Designing a minibinder against speriolin-like protein

The site considered here, on the speriolin-like protein of Colius striatus, poses a chemical problem: its largely helical surface mixes hydrophobic side chains with charged ones. A partner must cover the former without stranding the latter away from water or a countercharge.

Target sequence, possibly a single domain: MGENIGAPCARGTRESWGATFGSLCTESWQPRWQQLLGEIAFQLDRRIVHSVFPNADRYRGFSAATIPEGIVEMVEETERGASRDLSVAAIWNYEFVMRRLWALGYVPEVHLPAIEAFINTYGRLERSYWFPAEPNVAFLRHVVSQEVPPDLRPNAMVLLECLLQLAQEDGQPLFCY

Starting binder, 63 residues: NKEEEIEEILEQFLSALEFLKKLFMKKIKKNPGNEKKRDRLMKRFKKLKGYVYKEFEEKIKKQ

This is the structural model for those sequences.
Amino acid sequence: MGENIGAPCARGTRESWGATFGSLCTESWQPRWQQLLGEIAFQLDRRIVHSVFPNADRYRGFSAATIPEGIVEMVEETERGASRDLSVAAIWNYEFVMRRLWALGYVPEVHLPAIEAFINTYGRLERSYWFPAEPNVAFLRHVVSQEVPPDLRPNAMVLLECLLQLAQEDGQPLFCY
Amino acid sequence: NKEEEIEEILEQFLSALEFLKKLFMKKIKKNPGNEKKRDRLMKRFKKLKGYVYKEFEEKIKKQ
Repeated sequence: MGENIGAPCARGTRESWGATFGSLCTESWQPRWQQLLGEIAFQLDRRIVHSVFPNADRYRGFSAATIPEGIVEMVEETERGASRDLSVAAIWNYEFVMRRLWALGYVPEVHLPAIEAFINTYGRLERSYWFPAEPNVAFLRHVVSQEVPPDLRPNAMVLLECLLQLAQEDGQPLFCY
Repeated sequence: NKEEEIEEILEQFLSALEFLKKLFMKKIKKNPGNEKKRDRLMKRFKKLKGYVYKEFEEKIKKQ
């Protein structure tokens, strides 16, 4: 996805990040916690998939939940050396990503359904609310801890922390898909 | 810091082997009674383990 064209104000711009979406401060213009949660889940899903398949665009149509099937498909494809090299890379990438997420409290049996549920239920945040500016981390933590309903907060916080970790590791803006 | 990187590579390698084993066992369990499919999957599993070992050796060599 990586749409950085003409909008490099993501990092280091205080006005852009002072209160992410706060400069749009009417209740009719502020994104709601629902759309933010759906977007966090979407960005995490895409980031996991892109981390596993960084050089294999063909396999980026999978979701985080279906990556194991994607790896099997790579293994089962016709006899090409490149396919086998990509399969090994994908396995290593997947184990690396999953170990990092697990250390943050990620549990596939819980959080893959949560990702899908948040995306399907709440949808995405309109791109104009965050592009070209990078979302403020403190603001996202505030929304998840204070505005997301208490029964969703534990899972929502794990998803946010996972997204923050992966963004830090790959150096891309927090919302970039 | 070199020793820490080698330990990380080793842990990653062991986790990759465990993931690979789980992946193929899950696939085999989804095809009960299909011995032809099971044998094909086991052959692929063994071959892919070999590639993971080679990648591990290359990562260690670069340290």

All structures and binding effects here come from computation, not measurement. Each design is made from, and compared with, the current lead. At first this is the starting binder, which has no reliably predicted position on the target. Replacements are always in the binder.

Design 1. Problem: Is predicted binding tighter or looser after E11R? Solution: Looser. The replacement turns a negative charge on the binder's first helix positive. Neither version docks convincingly, so contacts cannot explain the decline. Glu11 stays.

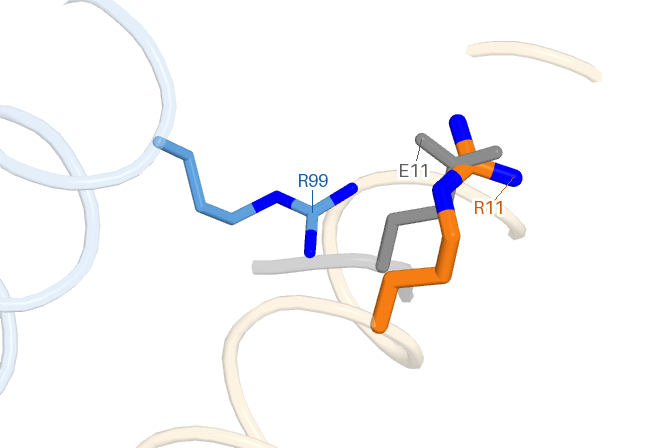
E11R near target Arg99, with the old side chain gray, the new one orange and target residues blue. Throughout, dashed lines are the polar contacts of just the one model drawn; the discussion ignores those that don't recur across predictions.

Design 2. Problem: Is the Y51K variant predicted to bind more tightly than the current lead? Solution: No, less tightly. An aromatic ring on the second helix gives way to a flexible, positive chain. Again there is no dependable binding arrangement from which to read a cause. Tyr51 stays.

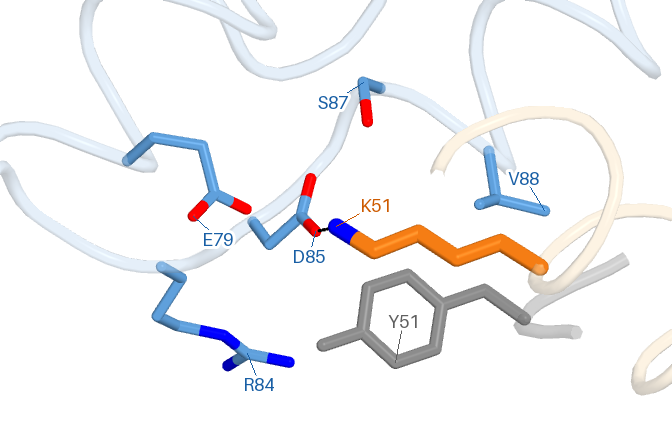
Y51K with target Arg84, Ser87 and Val88.

Design 3. Problem: Do F13Y and L23I together cost any predicted binding? Solution: No, they gain binding. A credible complex now appears, in which the first helix rests Tyr13 against target Trp92 and Ile23 against target Val72. Ring against ring and aliphatic against aliphatic are sensible pairings, but neither replacement can be credited separately. Both enter the new lead.

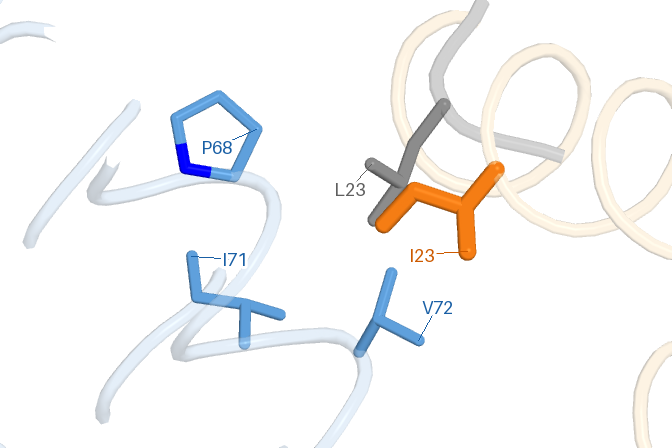
L23I with target Pro68, Ile71 and Val72.

Design 4. Problem: Is modelled binding tighter or looser after Y13P with K27E? Solution: Looser. In the current lead, Tyr13 touches target Trp92, while Lys27 lies against target Val72 and Glu76 and forms a salt bridge with the latter. The variant has no trustworthy placement. Proline removes the ring and tends to disrupt helices, and glutamate reverses a charge, but this pair alone cannot assign blame. Neither is kept.

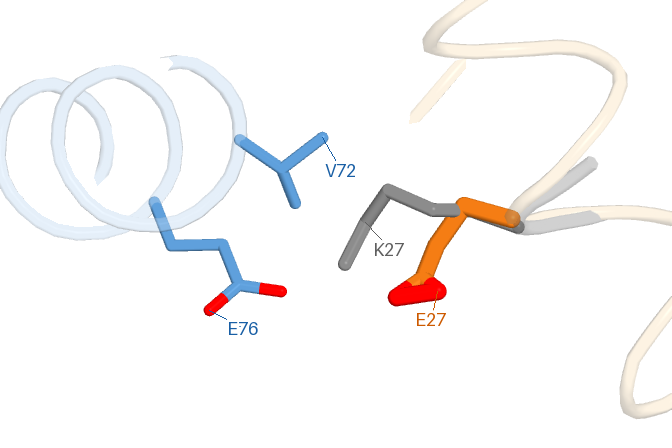
K27E, laid onto the earlier design's pose, with target Val72 and Glu76.

Design 5. Problem: Should the Q12M variant, by prediction, bind more tightly than the current lead? Solution: Yes, more tightly. On the first helix, Gln12 contacts target Trp92 and Arg99, whereas Met12 lies against Glu95, Phe96 and Arg99. Binder Ser15 also gains a hydrogen bond to target Glu95, although binder Lys27 loses its packing against Glu76. Methionine's flexible, nonpolar chain probably suits the phenylalanine ring and the carbon stems of its charged neighbours. Met12 is carried forward.

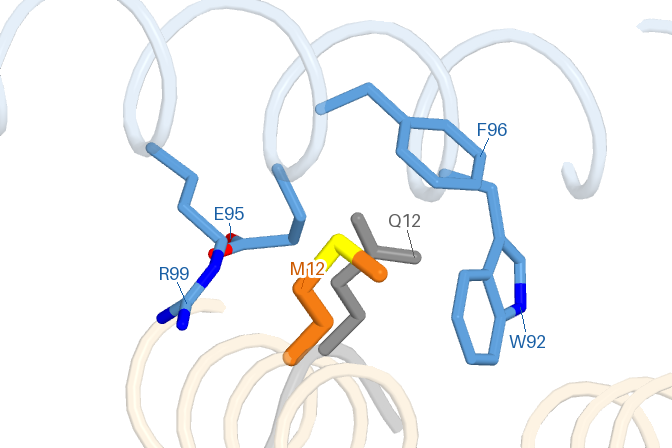
Q12M with target Trp92, Glu95, Phe96 and Arg99.

Design 6. Problem: Does V52S cost anything in computed binding? Solution: Yes, a great deal is lost. Val52, on the second helix, nestles against target Ile91 and Trp92, and with serine the binder no longer finds a definite position. A small, polar side chain presumably covers this hydrophobic patch poorly. Val52 stays.

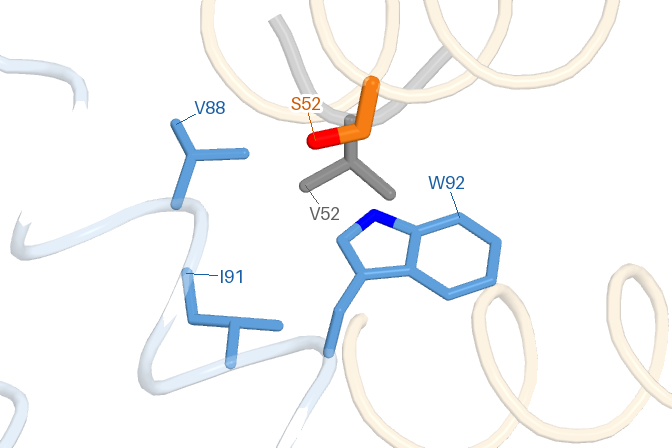
V52S, laid onto the earlier design's pose, with target Val88, Ile91 and Trp92.

Design 7. Problem: Is predicted binding tighter or looser after K27E alone? Solution: Much tighter. Glu27 keeps the contact with target Val72 but gives up lysine's salt bridge to Glu76, which pairs with binder Arg40 instead. Binder Glu55 gains contact with target Val88, while binder Arg44 loses its bridge to Glu79. The benefit may lie in this rearrangement, since Glu27 itself adds no contact. The result also suggests that proline was the trouble in design 4, although that design lacked Met12. Glu27 joins the lead.

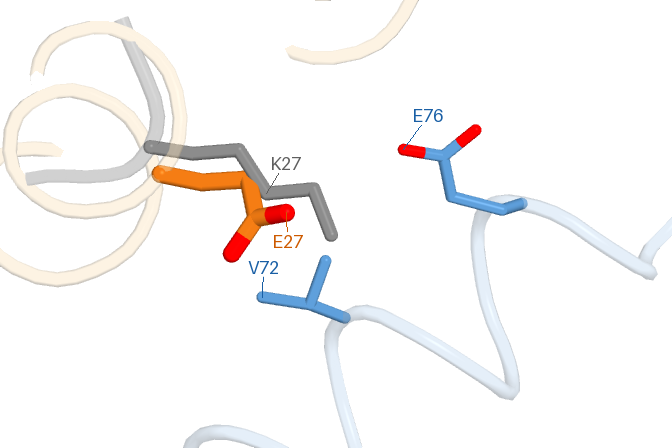
K27E with target Val72 and Glu76.

Design 8. Problem: Is the E55R variant expected to bind more tightly than the current lead? Solution: No, far less tightly. Both side chains reach from the second helix to target Val88 and Trp92. The losses appear on the first helix, where Ile9 leaves target Trp92, and Ser15 and Ala16 lose their hydrogen bond and packing, respectively, with target Glu95. The longer, oppositely charged arginine may shift how the whole binder sits. Glu55 stays.

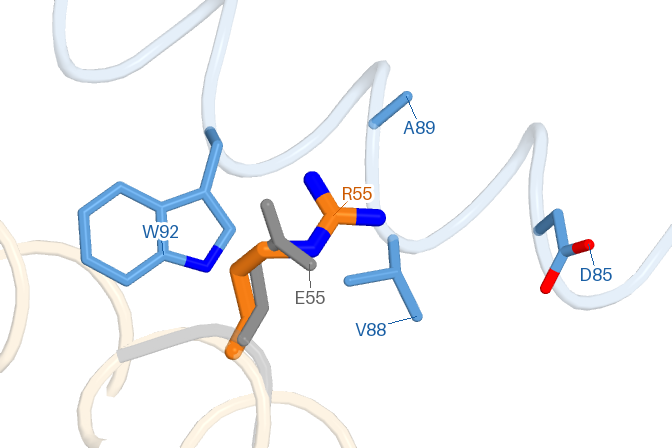
E55R with target Asp85, Val88 and Trp92.

Design 9. Problem: Does K37R cost any modelled binding? Solution: No, it gains binding. Lys37, on the second helix, has no lasting partner on the target, but Arg37 forms a salt bridge with Glu76. Binder Leu41, Phe45 and Leu48 gain contacts with target Glu76, Val75 and Ser87, respectively, while Ile23 leaves target Val72 and Leu48 leaves Val75. The charge is unchanged, so arginine's reach and broad hydrogen-bonding tip are the likely advantages. Arg37 is carried forward.

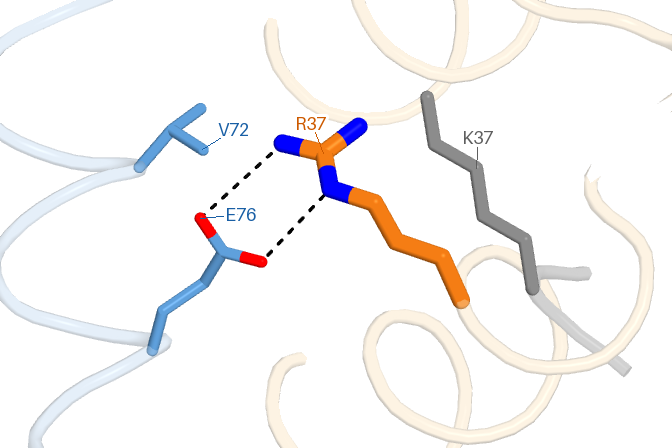
K37R with target Val72 and Glu76.

Design 10. Problem: Is computed binding tighter or looser after L48D with F56K? Solution: Much looser. In the current lead, the second helix sets Leu48 against target Ser87 and Val88, and Phe56 against target Trp92. With both made charged, no reliable complex emerges. Lost hydrophobic packing is a plausible cause, though the two shares cannot be separated. Neither is kept.

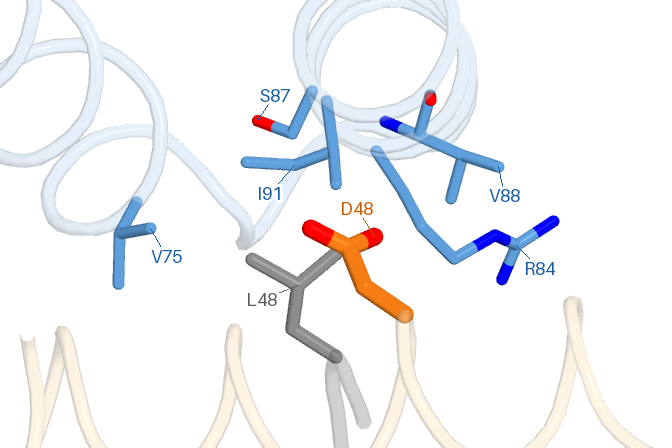
L48D, laid onto the earlier design's pose, with target Ser87, Val88 and Ile91.

Design 11. Problem: Is the variant with only L48D predicted to bind more tightly than the current lead? Solution: No, far less tightly. Asp48 holds no steady contact where leucine meets target Ser87 and Val88. Binder Ile23 trades target Ile71 for Val72, Leu20 leaves target Ile91, and Lys30 loses its salt bridge to target Glu69. A short carboxylate seems ill suited to this largely nonpolar spot. L48D is thus damaging by itself, which leaves the effect of F56K unknown. Leu48 stays.

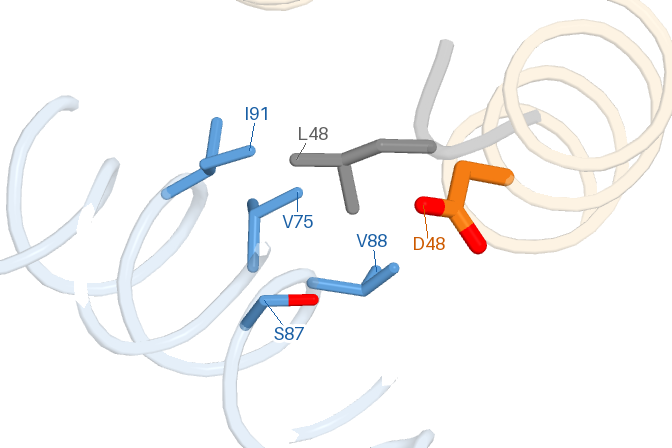
L48D with target Val75, Ser87, Val88 and Ile91.

Design 12. Problem: Does S15G cost anything in predicted binding? Solution: No real cost; binding holds. Ser15, on the first helix, hydrogen-bonds to target Glu95, which glycine only grazes. Binder Ala16 also loses contact with Glu95, and Glu8 with target Arg99, while Met12 picks up target Trp92. The hydrogen bond appears dispensable, perhaps because water can serve instead. With no clear gain, Ser15 stays.

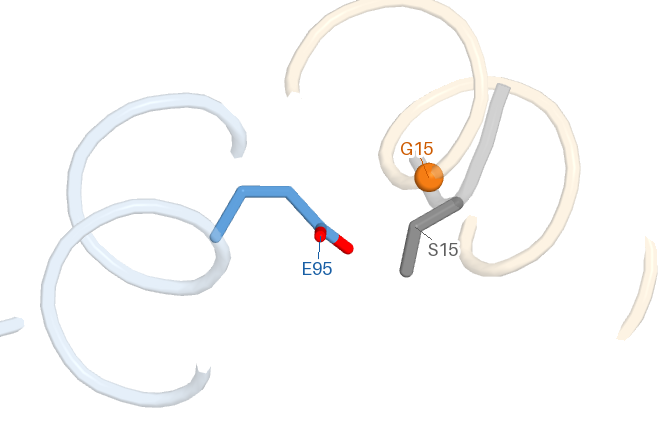
S15G with target Glu95.

Design 13. Problem: Is modelled binding tighter or looser after K49L? Solution: Much looser. Lys49, on the second helix, makes no persistent contact with the target, yet the leucine variant cannot be placed with confidence. The contacts do not explain this, though an effect on the binder's own structure is possible. Lys49 stays.

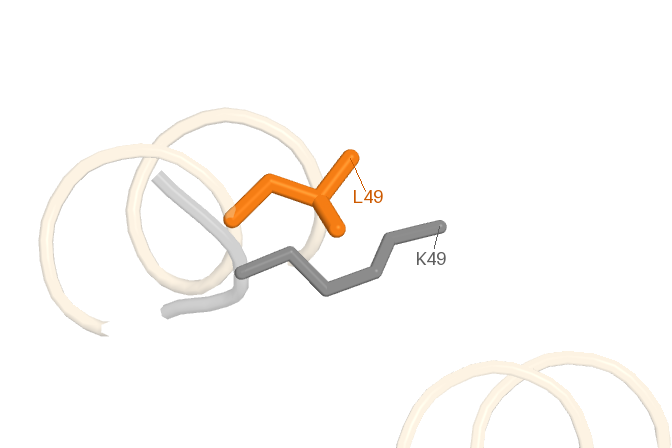
K49L, with no target residue close enough to be drawn.

Design 14. Problem: Is the V52Y variant expected to bind more tightly than the current lead? Solution: No, far less tightly. Tyrosine keeps valine's contacts with target Ile91 and Trp92, adds Val88, and hydrogen-bonds to the backbone at Val88 and Trp92. Binder Met12 and Leu48 also gain contacts, but Glu8, Tyr13 and Phe45 part from target Arg99, Trp92 and Val75, respectively. The large ring may displace its neighbours. Taken with V52S, this suggests a need for a compact hydrophobic side chain. Val52 stays.

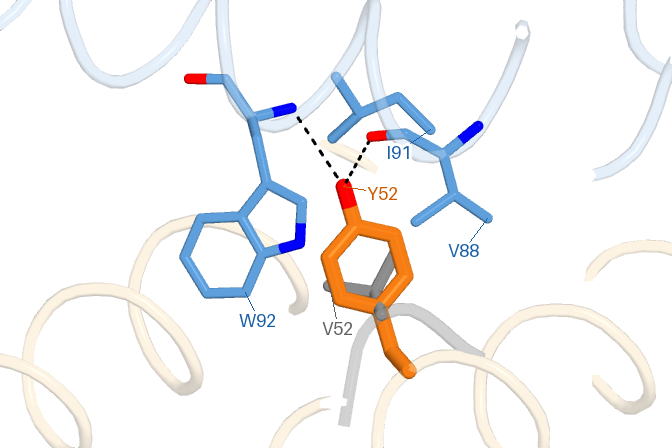
V52Y with target Val88, Ile91 and Trp92.

Design 15. Problem: Does L48W cost any computed binding? Solution: Yes, binding is lost. Where leucine touches target Ser87 and Val88, tryptophan spreads over Val75, Thr78, Ser87 and Ile91 and hydrogen-bonds to Glu79. Binder Lys47 gains a salt bridge to Glu79, and Met12 reaches target Trp92. However, Leu20 leaves target Ile91, and Ile23 trades target Pro68 and Ile71 for Val72. The extra bulk probably unsettles the first helix, though it harms less than aspartate does. Leu48 stays.

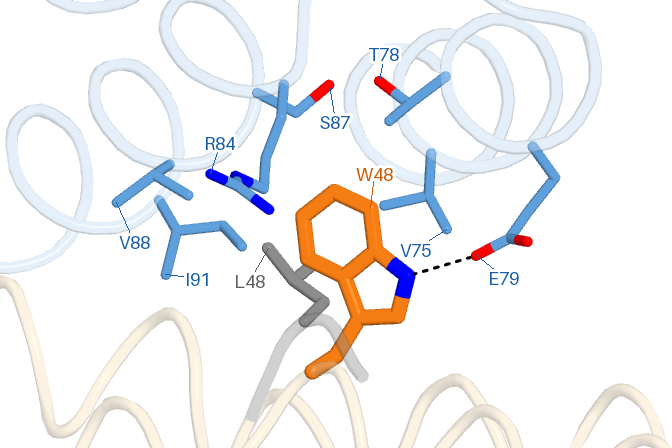
L48W with target Val75, Thr78, Glu79, Ser87 and Ile91.

Design 16. Problem: Is predicted binding tighter or looser after F19N? Solution: Much looser. Phe19, on the first helix, packs against target Pro68, Ile91 and Tyr94, whereas Asn19 offers only a hydrogen bond to Glu95. Despite new contacts at binder Met12 and Leu48, Glu8, Ile23 and Arg37 lose their respective links to target Arg99, Ile71 and Glu76. A small amide apparently cannot replace the ring's hydrophobic coverage. Phe19 stays.

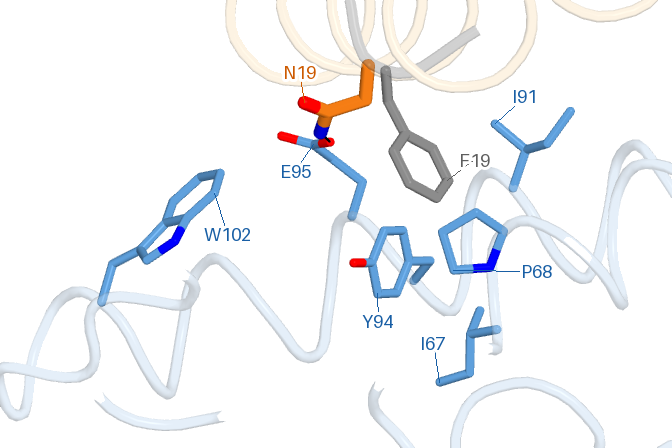
F19N with target Pro68, Ile91, Tyr94 and Glu95.

The best overall is design 9, which carries Q12M, F13Y, L23I, K27E and K37R. Its interface is modelled with confidence, and its predicted binding is far better than the starting binder's.

Final sequence: NKEEEIEEILEMYLSALEFLKKIFMKEIKKNPGNEKRRDRLMKRFKKLKGYVYKEFEEKIKKQ

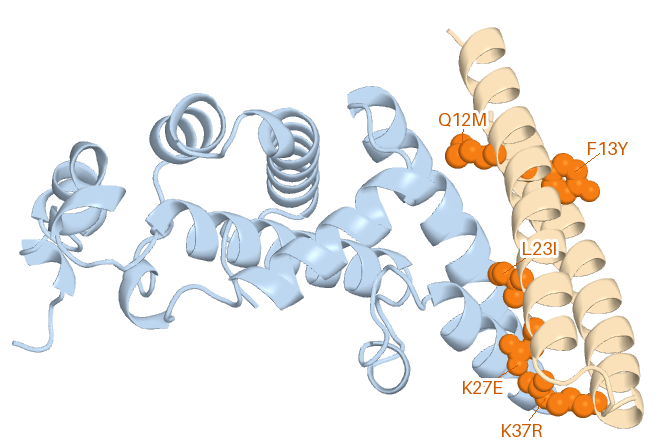
The whole final complex, with the target pale blue, the binder pale orange and side chains that differ from the start shown as orange spheres.

For this target, the predictions favor a closely fitted hydrophobic centre. Binder Phe19 supplies a ring for target Pro68, Ile91 and Tyr94, Leu48 a medium aliphatic chain for Ser87 and Val88, and Val52 a compact one for Ile91 and Trp92. Met12 suits the area around target Phe96, and Tyr13 and Ile23 are favored as a pair.

Around that centre, the predictions favor arginine at binder position 37, joining Arg40 at target Glu76, and glutamate at 27 and 55. They also favor keeping Glu11, which pairs with target Arg99 in the final model, along with Tyr51, which rests on target Arg84, and Lys49, whose role is unexplained. The hydrogen bond from Ser15 seems optional.

The changes to avoid are small polar or charged side chains at 19, 48 and 52, bulky rings at 48 and 52, arginine at 11 and 55, and probably proline at 13. In these models, extra contacts at one position do not ensure tighter binding when the rest of the interface slips.